# Nanobody design against an Enterococcus HTH merR-type domain protein

One histidine on the target gathers much of this binder around it: a framework tyrosine, an isoleucine, two tryptophans and an aspartate all touch it. The target is the HTH merR-type domain-containing protein from Enterococcus, and the sequence shown may be one domain of it. MerR-type proteins are transcription regulators that bind DNA. The binder is a nanobody.

All structures here are computed models, and whether each edit helps or hurts binding is likewise a computed prediction that no experiment has checked.

Target sequence: MVTIKQIAEQFGVTAHTIRFYEKEKLIAIPRNERGIRDFDEQAVNRMKTILHYRNVGMSLEDIRQVLAHSNDHNFSLNVLARTKDELDRKIEELEETRSYLYRKIAIHKELAEKENLEKLDNEEHAPIHKAE

Starting binder sequence: QVQLQESGGGLVQPGGSLRLSCAASGSIFSAKGVGWYRQAPGKQREPVAISGRGGIINYAEPVKGRFTISRDNAQNKVYLQMNSLKPEDTAVYYCWLESRRTGEDSWGQGTQVTVSS

A model of the two together, with the target as the first chain:
Amino acid sequence: MVTIKQIAEQFGVTAHTIRFYEKEKLIAIPRNERGIRDFDEQAVNRMKTILHYRNVGMSLEDIRQVLAHSNDHNFSLNVLARTKDELDRKIEELEETRSYLYRKIAIHKELAEKENLEKLDNEEHAPIHKAE
Amino acid sequence: QVQLQESGGGLVQPGGSLRLSCAASGSIFSAKGVGWYRQAPGKQREPVAISGRGGIINYAEPVKGRFTISRDNAQNKVYLQMNSLKPEDTAVYYCWLESRRTGEDSWGQGTQVTVSS
């Protein structure tokens, strides 16, 4: 028997997340005779697919549609293309954010270097004068 | 066991906003997941927002775009910002946390949210 707890641990998610995906009808999970979730191979593979699509930023509604149209590759390509465009835009935004941060670091490095040189100069020649 | 205490509930008019807070007695940074559930009278408790793996957040469809979950790891608090509130949002709201170390769920006692004219 493969329990929801074992699957949650295997995929690094909470059982709450798995039950949420089941409630949203993204996955059908068999029950044993006691009513306890017992993952078969199909449910495990479905869980992998859902998590991979979530990791690339696909919305739950888009995942539902792709899974519902699994035999329509043009439909899936359309959704994946939109997902790619969204991801590419986010990467560009992060690259801009990183560039801003690098500029700030460079500015503060330069100011700190000047500050440190002034401290060394003051220790050697303080308080007489700074034109040498 | 981590103990959870919700606050910030109350009575609000339709279209209003509330911010729920959940204070944890232990680290939320090390939690496997944190989130909010709600239970309306006569209904089963249902998920509202689940914050888990890799920064992935799942919102229930009726609240998507209106509610935002967030954390303050330094203060060990979890928040639910609720905007554009509707009468259908009337429920007791529960904070939960799943421990990474034990795998055990912790639940708060709940805070009442009532949206009414």

Residues are numbered sequentially along each chain as shown, so binder numbers may differ from standard antibody schemes.

The histidine is target H16. Binder Y37, I50, W96, D105 and W107 surround it. Nearby, CDR1 residue K32 reaches target V13 and T14, while CDR2 runs along target F20, Y21 and R54. The starting design is the first baseline.

## N58→E

Binder N58, in CDR2, packs against target F20 and Y21 and hydrogen-bonds to Y21 and R54. This edit swaps its neutral amide for a longer, negatively charged side chain.

The candidate underperforms the baseline in silico, so the starting design stays. The model gives no reliable placement for E58. An acid should suit positively charged R54, so the contacts leave this result unexplained.

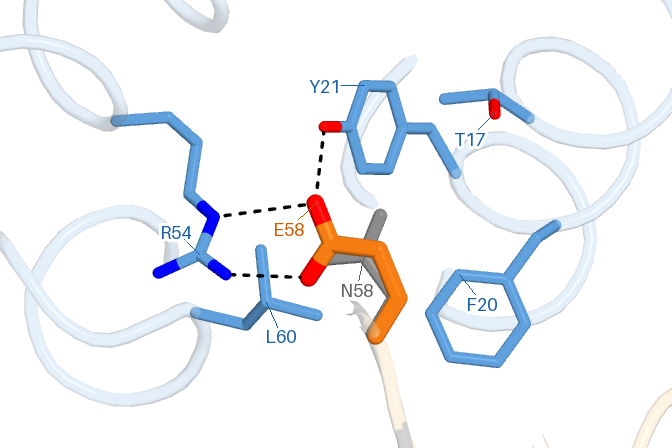
N58→E in close-up, with the old side chain gray, the new one orange and target residues T17, F20, Y21, R54 and L60 blue. The close-ups each come from a single predicted structure, whose polar contacts are dashed; the text counts only contacts that most of the models share.

## I57→P + W96→Y + D105→Y

I57 (CDR2) hydrogen-bonds to target R54 through its backbone. In CDR3, W96 packs on T14 and H16, and D105 packs on H16 and hydrogen-bonds to it.

Predicted binding is far weaker, and the baseline is unchanged. None of the three new residues is placed with confidence. Losing the negative charge beside H16 may contribute, but the edits cannot be separated.

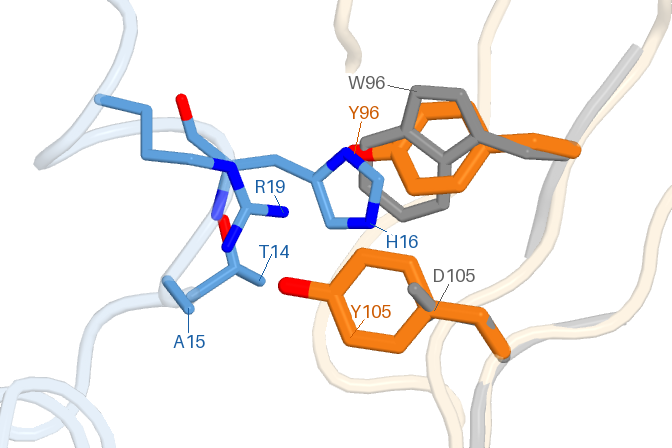
W96→Y and D105→Y laid onto the earlier design's pose, near target T14, A15, H16 and R19.

## G33→V + R53→W + E98→D

G33 (CDR1) only grazes target T14. R53 (CDR2) packs on V13, and E98 (CDR3) packs on T14. The edits add bulk at 33 and 53 and shorten the acid at 98.

This combination is predicted to be severely damaging, and the starting design remains the baseline. The model no longer offers a dependable position for any of the three. Added bulk near V13 and T14 is a possible cause, though no single edit can be blamed.

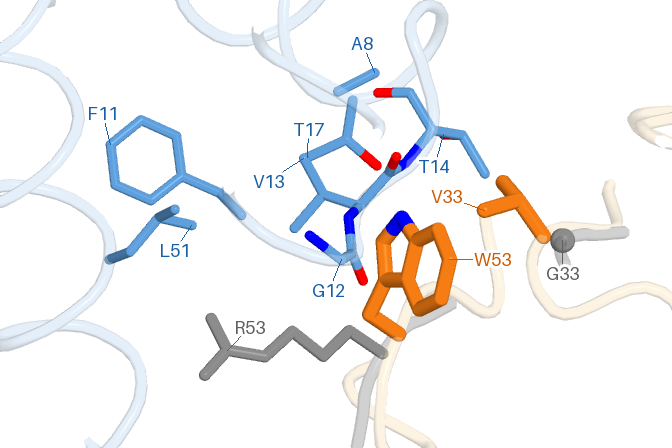
G33→V and R53→W laid onto the earlier design's pose, near target A8, F11, G12, V13, T14, T17 and L51.

## G54→L

G54, in CDR2, has no steady contact with the target. Leucine gives it a greasy side chain.

The edit is predicted to be tolerated, with binding about level, and it is not carried forward. L54 just brushes target N55, while the side chain of neighboring R53 gains a hydrogen bond to the backbone of G12. A polar asparagine probably offers leucine little.

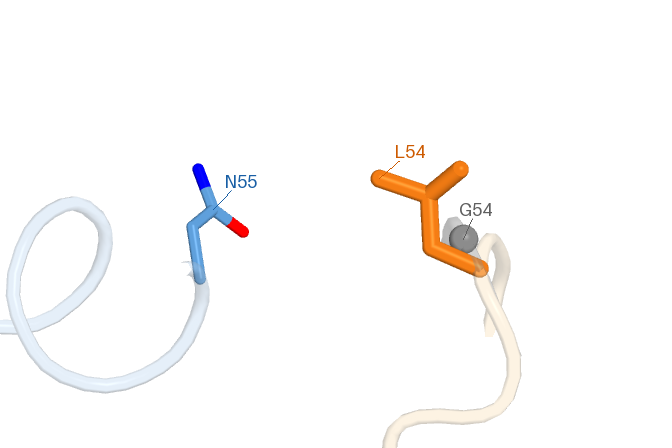
G54→L in close-up, with target N55.

## I50→A + N58→D + D105→Q

I50 (CDR2) packs on target H16 and F20. N58 packs on F20 and Y21 and hydrogen-bonds to Y21 and R54. D105 packs on and hydrogen-bonds to H16.

In silico the candidate falls far below the baseline, which stays put. No trustworthy contacts remain for the new residues. Alanine covers less greasy surface than isoleucine, which may hurt beside F20, but the other two edits could matter as much.

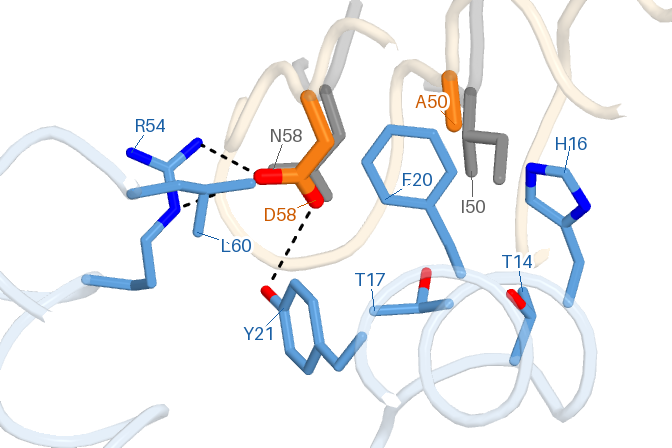
I50→A and N58→D in close-up, with target T14, H16, T17, F20, Y21, R54 and L60.

## K32→M + R53→L + N58→W

K32's side chain hydrogen-bonds to the backbone of target V13 and packs on V13 and T14. R53 packs on V13, and N58 contacts F20, Y21 and R54. All three edits replace polar side chains with largely hydrophobic ones.

Predicted binding is much weaker, and the starting design is kept. The model cannot settle where the new side chains go. Methionine cannot supply K32's side-chain hydrogen bond, a likely part of the loss, though not a proven one.

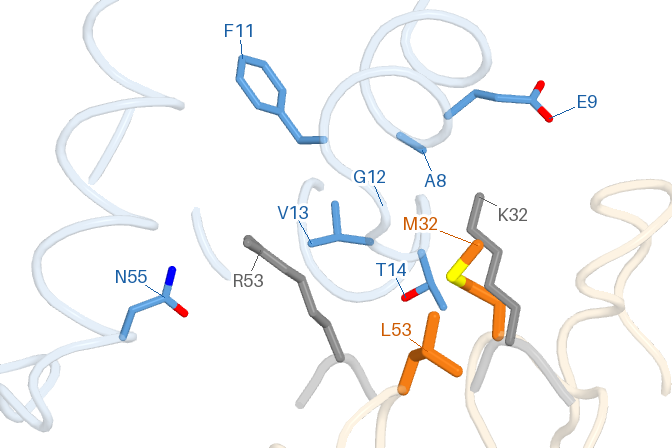
K32→M and R53→L laid onto the earlier design's pose, near target A8, E9, F11, G12, V13, T14 and N55.

## I56→T + I57→D + E98→G

I56 (CDR2) packs on target R54 and N55, its neighbor I57 hydrogen-bonds to R54 through the backbone, and E98 packs on T14.

The trio is predicted to be highly damaging, so the baseline holds. Its contacts cannot be read with any confidence. Glycine has no side chain to replace E98's packing on T14, which may account for some of the drop.

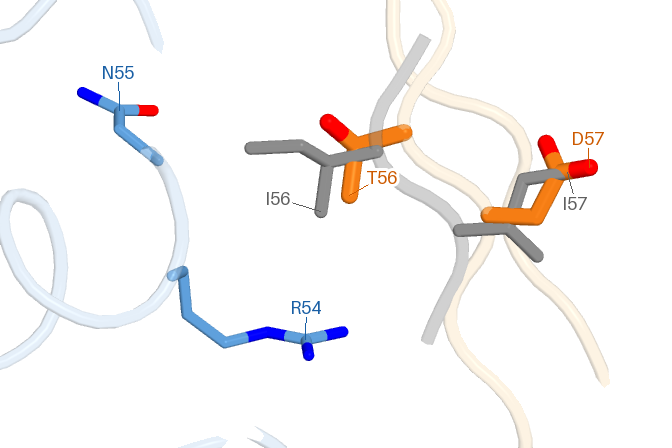
I56→T and I57→D laid onto the earlier design's pose, near target R54 and N55.

## K32→N + G33→E + N58→D

K32 holds the backbone of target V13 and packs on V13 and T14. G33 lightly touches T14, and N58 contacts F20, Y21 and R54.

This candidate underperforms by a wide margin in silico, leaving the baseline as it was. The new residues have no clear positions. Asparagine is shorter than lysine and uncharged, so it may not reach V13 as K32 does; the other edits blur that reading.

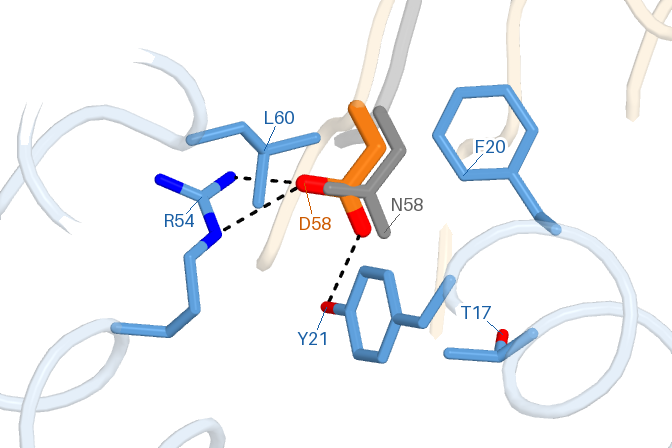
N58→D in close-up, with target T17, F20, Y21, R54 and L60.

## K32→R + I50→S + R53→K

K32 contacts target V13 and T14, I50 packs on H16 and F20, and R53 packs on V13. Two edits keep a positive charge, while the third turns a greasy side chain into a small polar one.

Predicted binding is far weaker, and the baseline does not move. No firm interface emerges for the edited residues. Serine is a poor hydrophobic match for F20, making I50→S a reasonable suspect but not an isolated one.

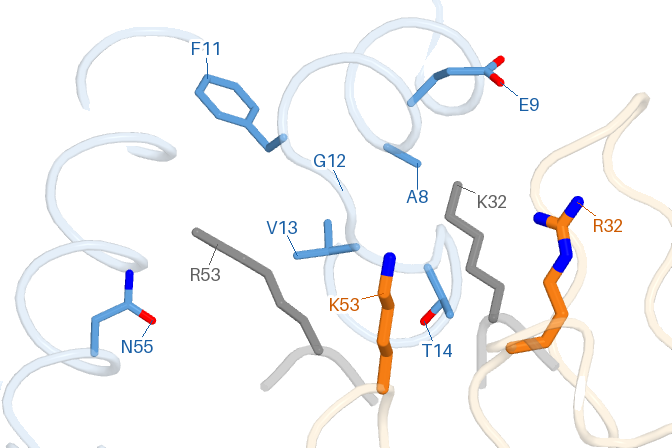
K32→R and R53→K laid onto the earlier design's pose, near target A8, E9, F11, G12, V13, T14 and N55.

## G33→A

G33, in CDR1, makes only slight contact with target T14. This lone edit adds a single methyl group.

It is nevertheless predicted to be severely damaging, and the starting design stays. The model does not place A33 reliably. The likeliest inference is that there is little room for any side chain here.

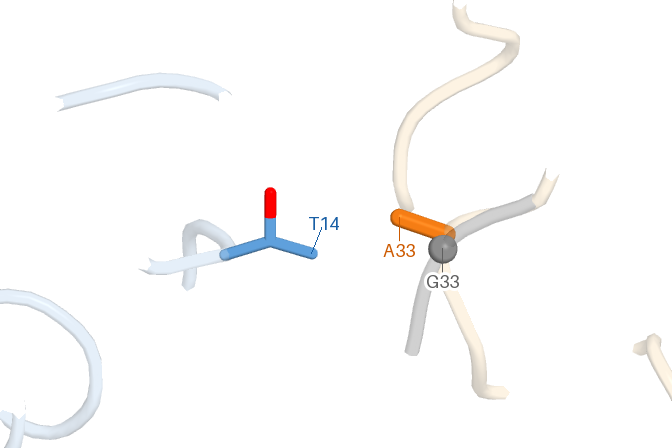
G33→A laid onto the earlier design's pose, near target T14.

## Y59→F

Y59, late in CDR2, lightly touches target F20. The edit removes its hydroxyl group and keeps the ring.

The change is predicted to be neutral, and Y59 is retained. F59 keeps the same light touch on F20, suggesting that the hydroxyl contributes little.

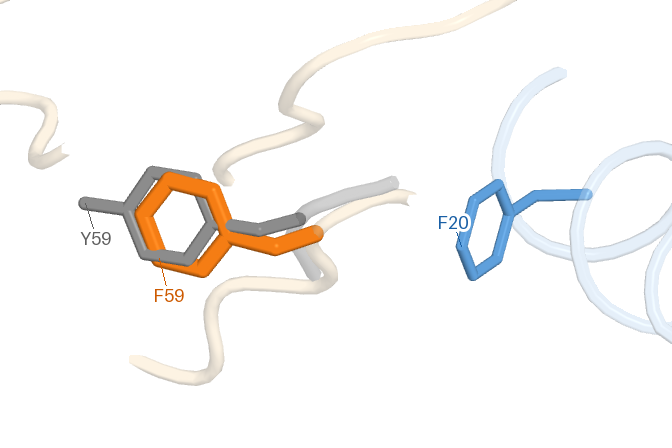
Y59→F in close-up, with target F20.

## I50→T + Y59→T + D105→N

I50 packs on target H16 and F20, Y59 skims F20, and D105 packs on and hydrogen-bonds to H16. The edits remove greasy surface, an aromatic ring and a negative charge.

The candidate does far worse in silico, and the baseline stands. None of the replacements has a well-defined contact. Less hydrophobic cover around F20 is a plausible reason, with the lost charge at 105 an unresolved alternative.

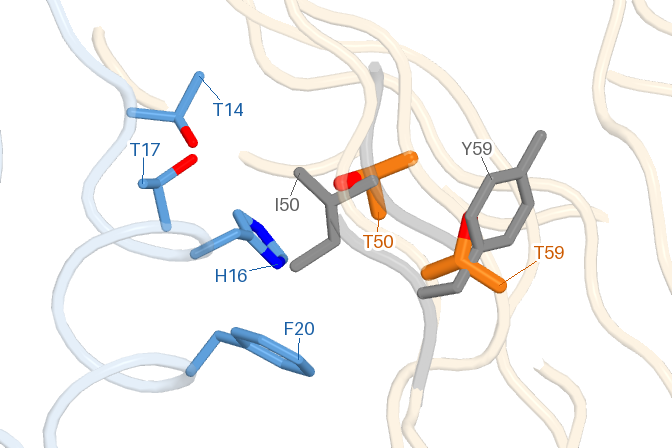
I50→T and Y59→T laid onto the earlier design's pose, near target T14, H16, T17 and F20.

## G54→L + N58→E + S99→D

G54 (CDR2) and S99 (CDR3) have no steady target contact. N58 packs on target F20 and Y21 and hydrogen-bonds to Y21 and R54.

Predicted binding is stronger, and all three edits enter the baseline. E58 now packs on F20, Y21 and L60, hydrogen-bonds to Y21 and forms a salt bridge with R54. L54 grazes F11 and G12, D99 touches nothing steadily, and I50 adds packing on T17. K32's hydrogen bond to V13 and I56's packing on R54 disappear. The opposite charges of E58 and R54 probably help, but E58 alone did not, and which partner edit matters is unknown.

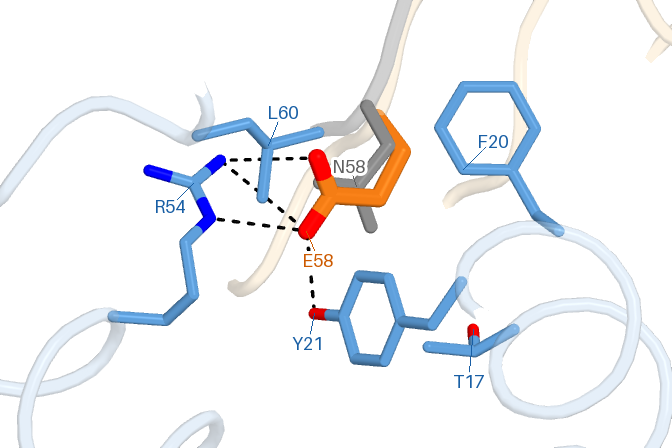
N58→E in close-up within the three-edit candidate, with target T17, F20, Y21, R54 and L60.

## R53→G

In the new baseline, R53 (CDR2) has no steady target contact. Glycine removes its long, charged side chain.

The edit is predicted to be advantageous and joins the baseline. G53 itself only grazes target G12, but its neighbors gain: G52 forms a backbone-to-backbone hydrogen bond with T14, and L54 packs on V13 and L51. I50 loses its packing on T17. Removing bulk may let this loop sit better against the target.

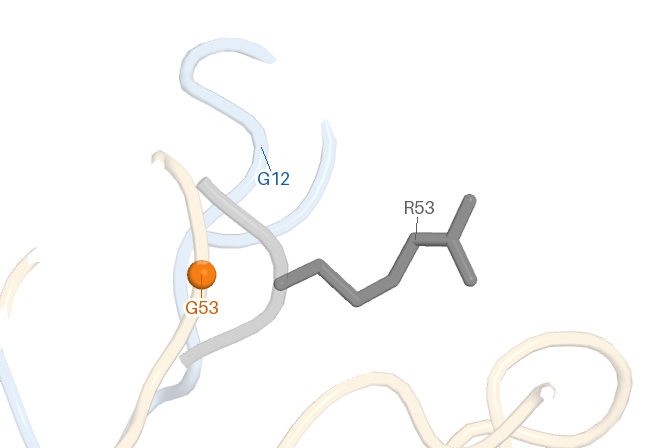
R53→G in close-up, with target G12.

## Y59→F again

The hydroxyl removal is repeated on the updated baseline, where Y59 still only brushes target F20.

Predicted binding is essentially unchanged, so Y59 stays. F59 makes the same faint contact, again consistent with a hydroxyl that matters little.

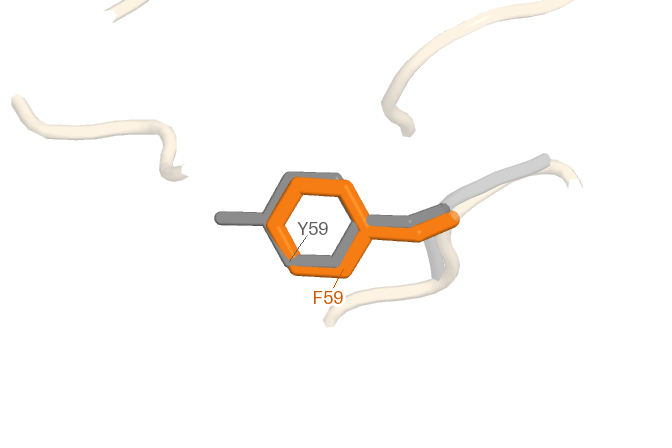
Y59→F in close-up, with no target residue close enough to be drawn.

## The final design

The best design carries R53→G, G54→L, N58→E and S99→D. It outperforms the starting design by a large margin in silico, though its modelled interface earns only moderate confidence. In that model, K32 again hydrogen-bonds to the backbone of V13, and I56 again packs on R54.

Final binder sequence: QVQLQESGGGLVQPGGSLRLSCAASGSIFSAKGVGWYRQAPGKQREPVAISGGLGIIEYAEPVKGRFTISRDNAQNKVYLQMNSLKPEDTAVYYCWLEDRRTGEDSWGQGTQVTVSS

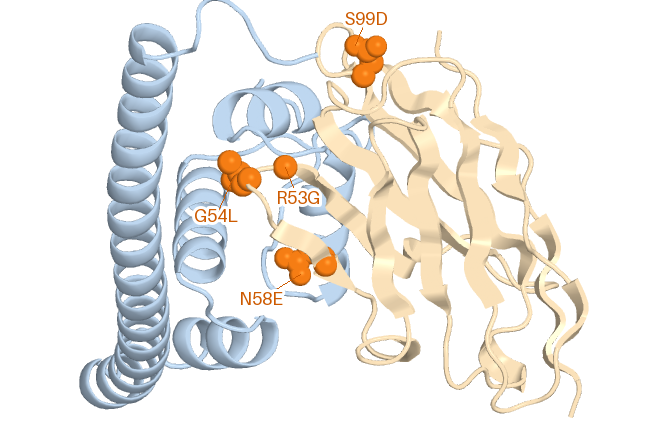
The whole final complex, with the target pale blue, the binder pale orange and the side chains that differ from the start shown as orange spheres.

## What this target wants from a binder

Around target H16 and F20, the predictions favor keeping I50 large and greasy and D105 acidic. Every candidate that changed either one scored far worse, but always alongside other edits, so this is a strong hint rather than proof. W96, which packs on T14 and H16, is best left as an aromatic tryptophan for the same reason. Y37, P47 and W107 also line this region and were never varied.

At target V13 and T14, K32 is the side chain to keep. Methionine, asparagine and even arginine appeared only in failing combinations. G33 gives the clearest warning: alanine alone is predicted to be severely damaging, so leave it as glycine. E98 also belongs to this patch, and its shorter replacements never appeared in a successful candidate.

Along CDR2, the predictions favor glycine at 53, at least beside L54, E58 and D99. Leucine at 54 is neutral alone but finds V13 and L51 in the final model. Glutamate at 58 can pair with R54, yet it is predicted to help only in company, so test it with its partners. I56 and I57 are safest unchanged, again on evidence from combined edits. Y59 tolerates phenylalanine, while the role of D99 remains open.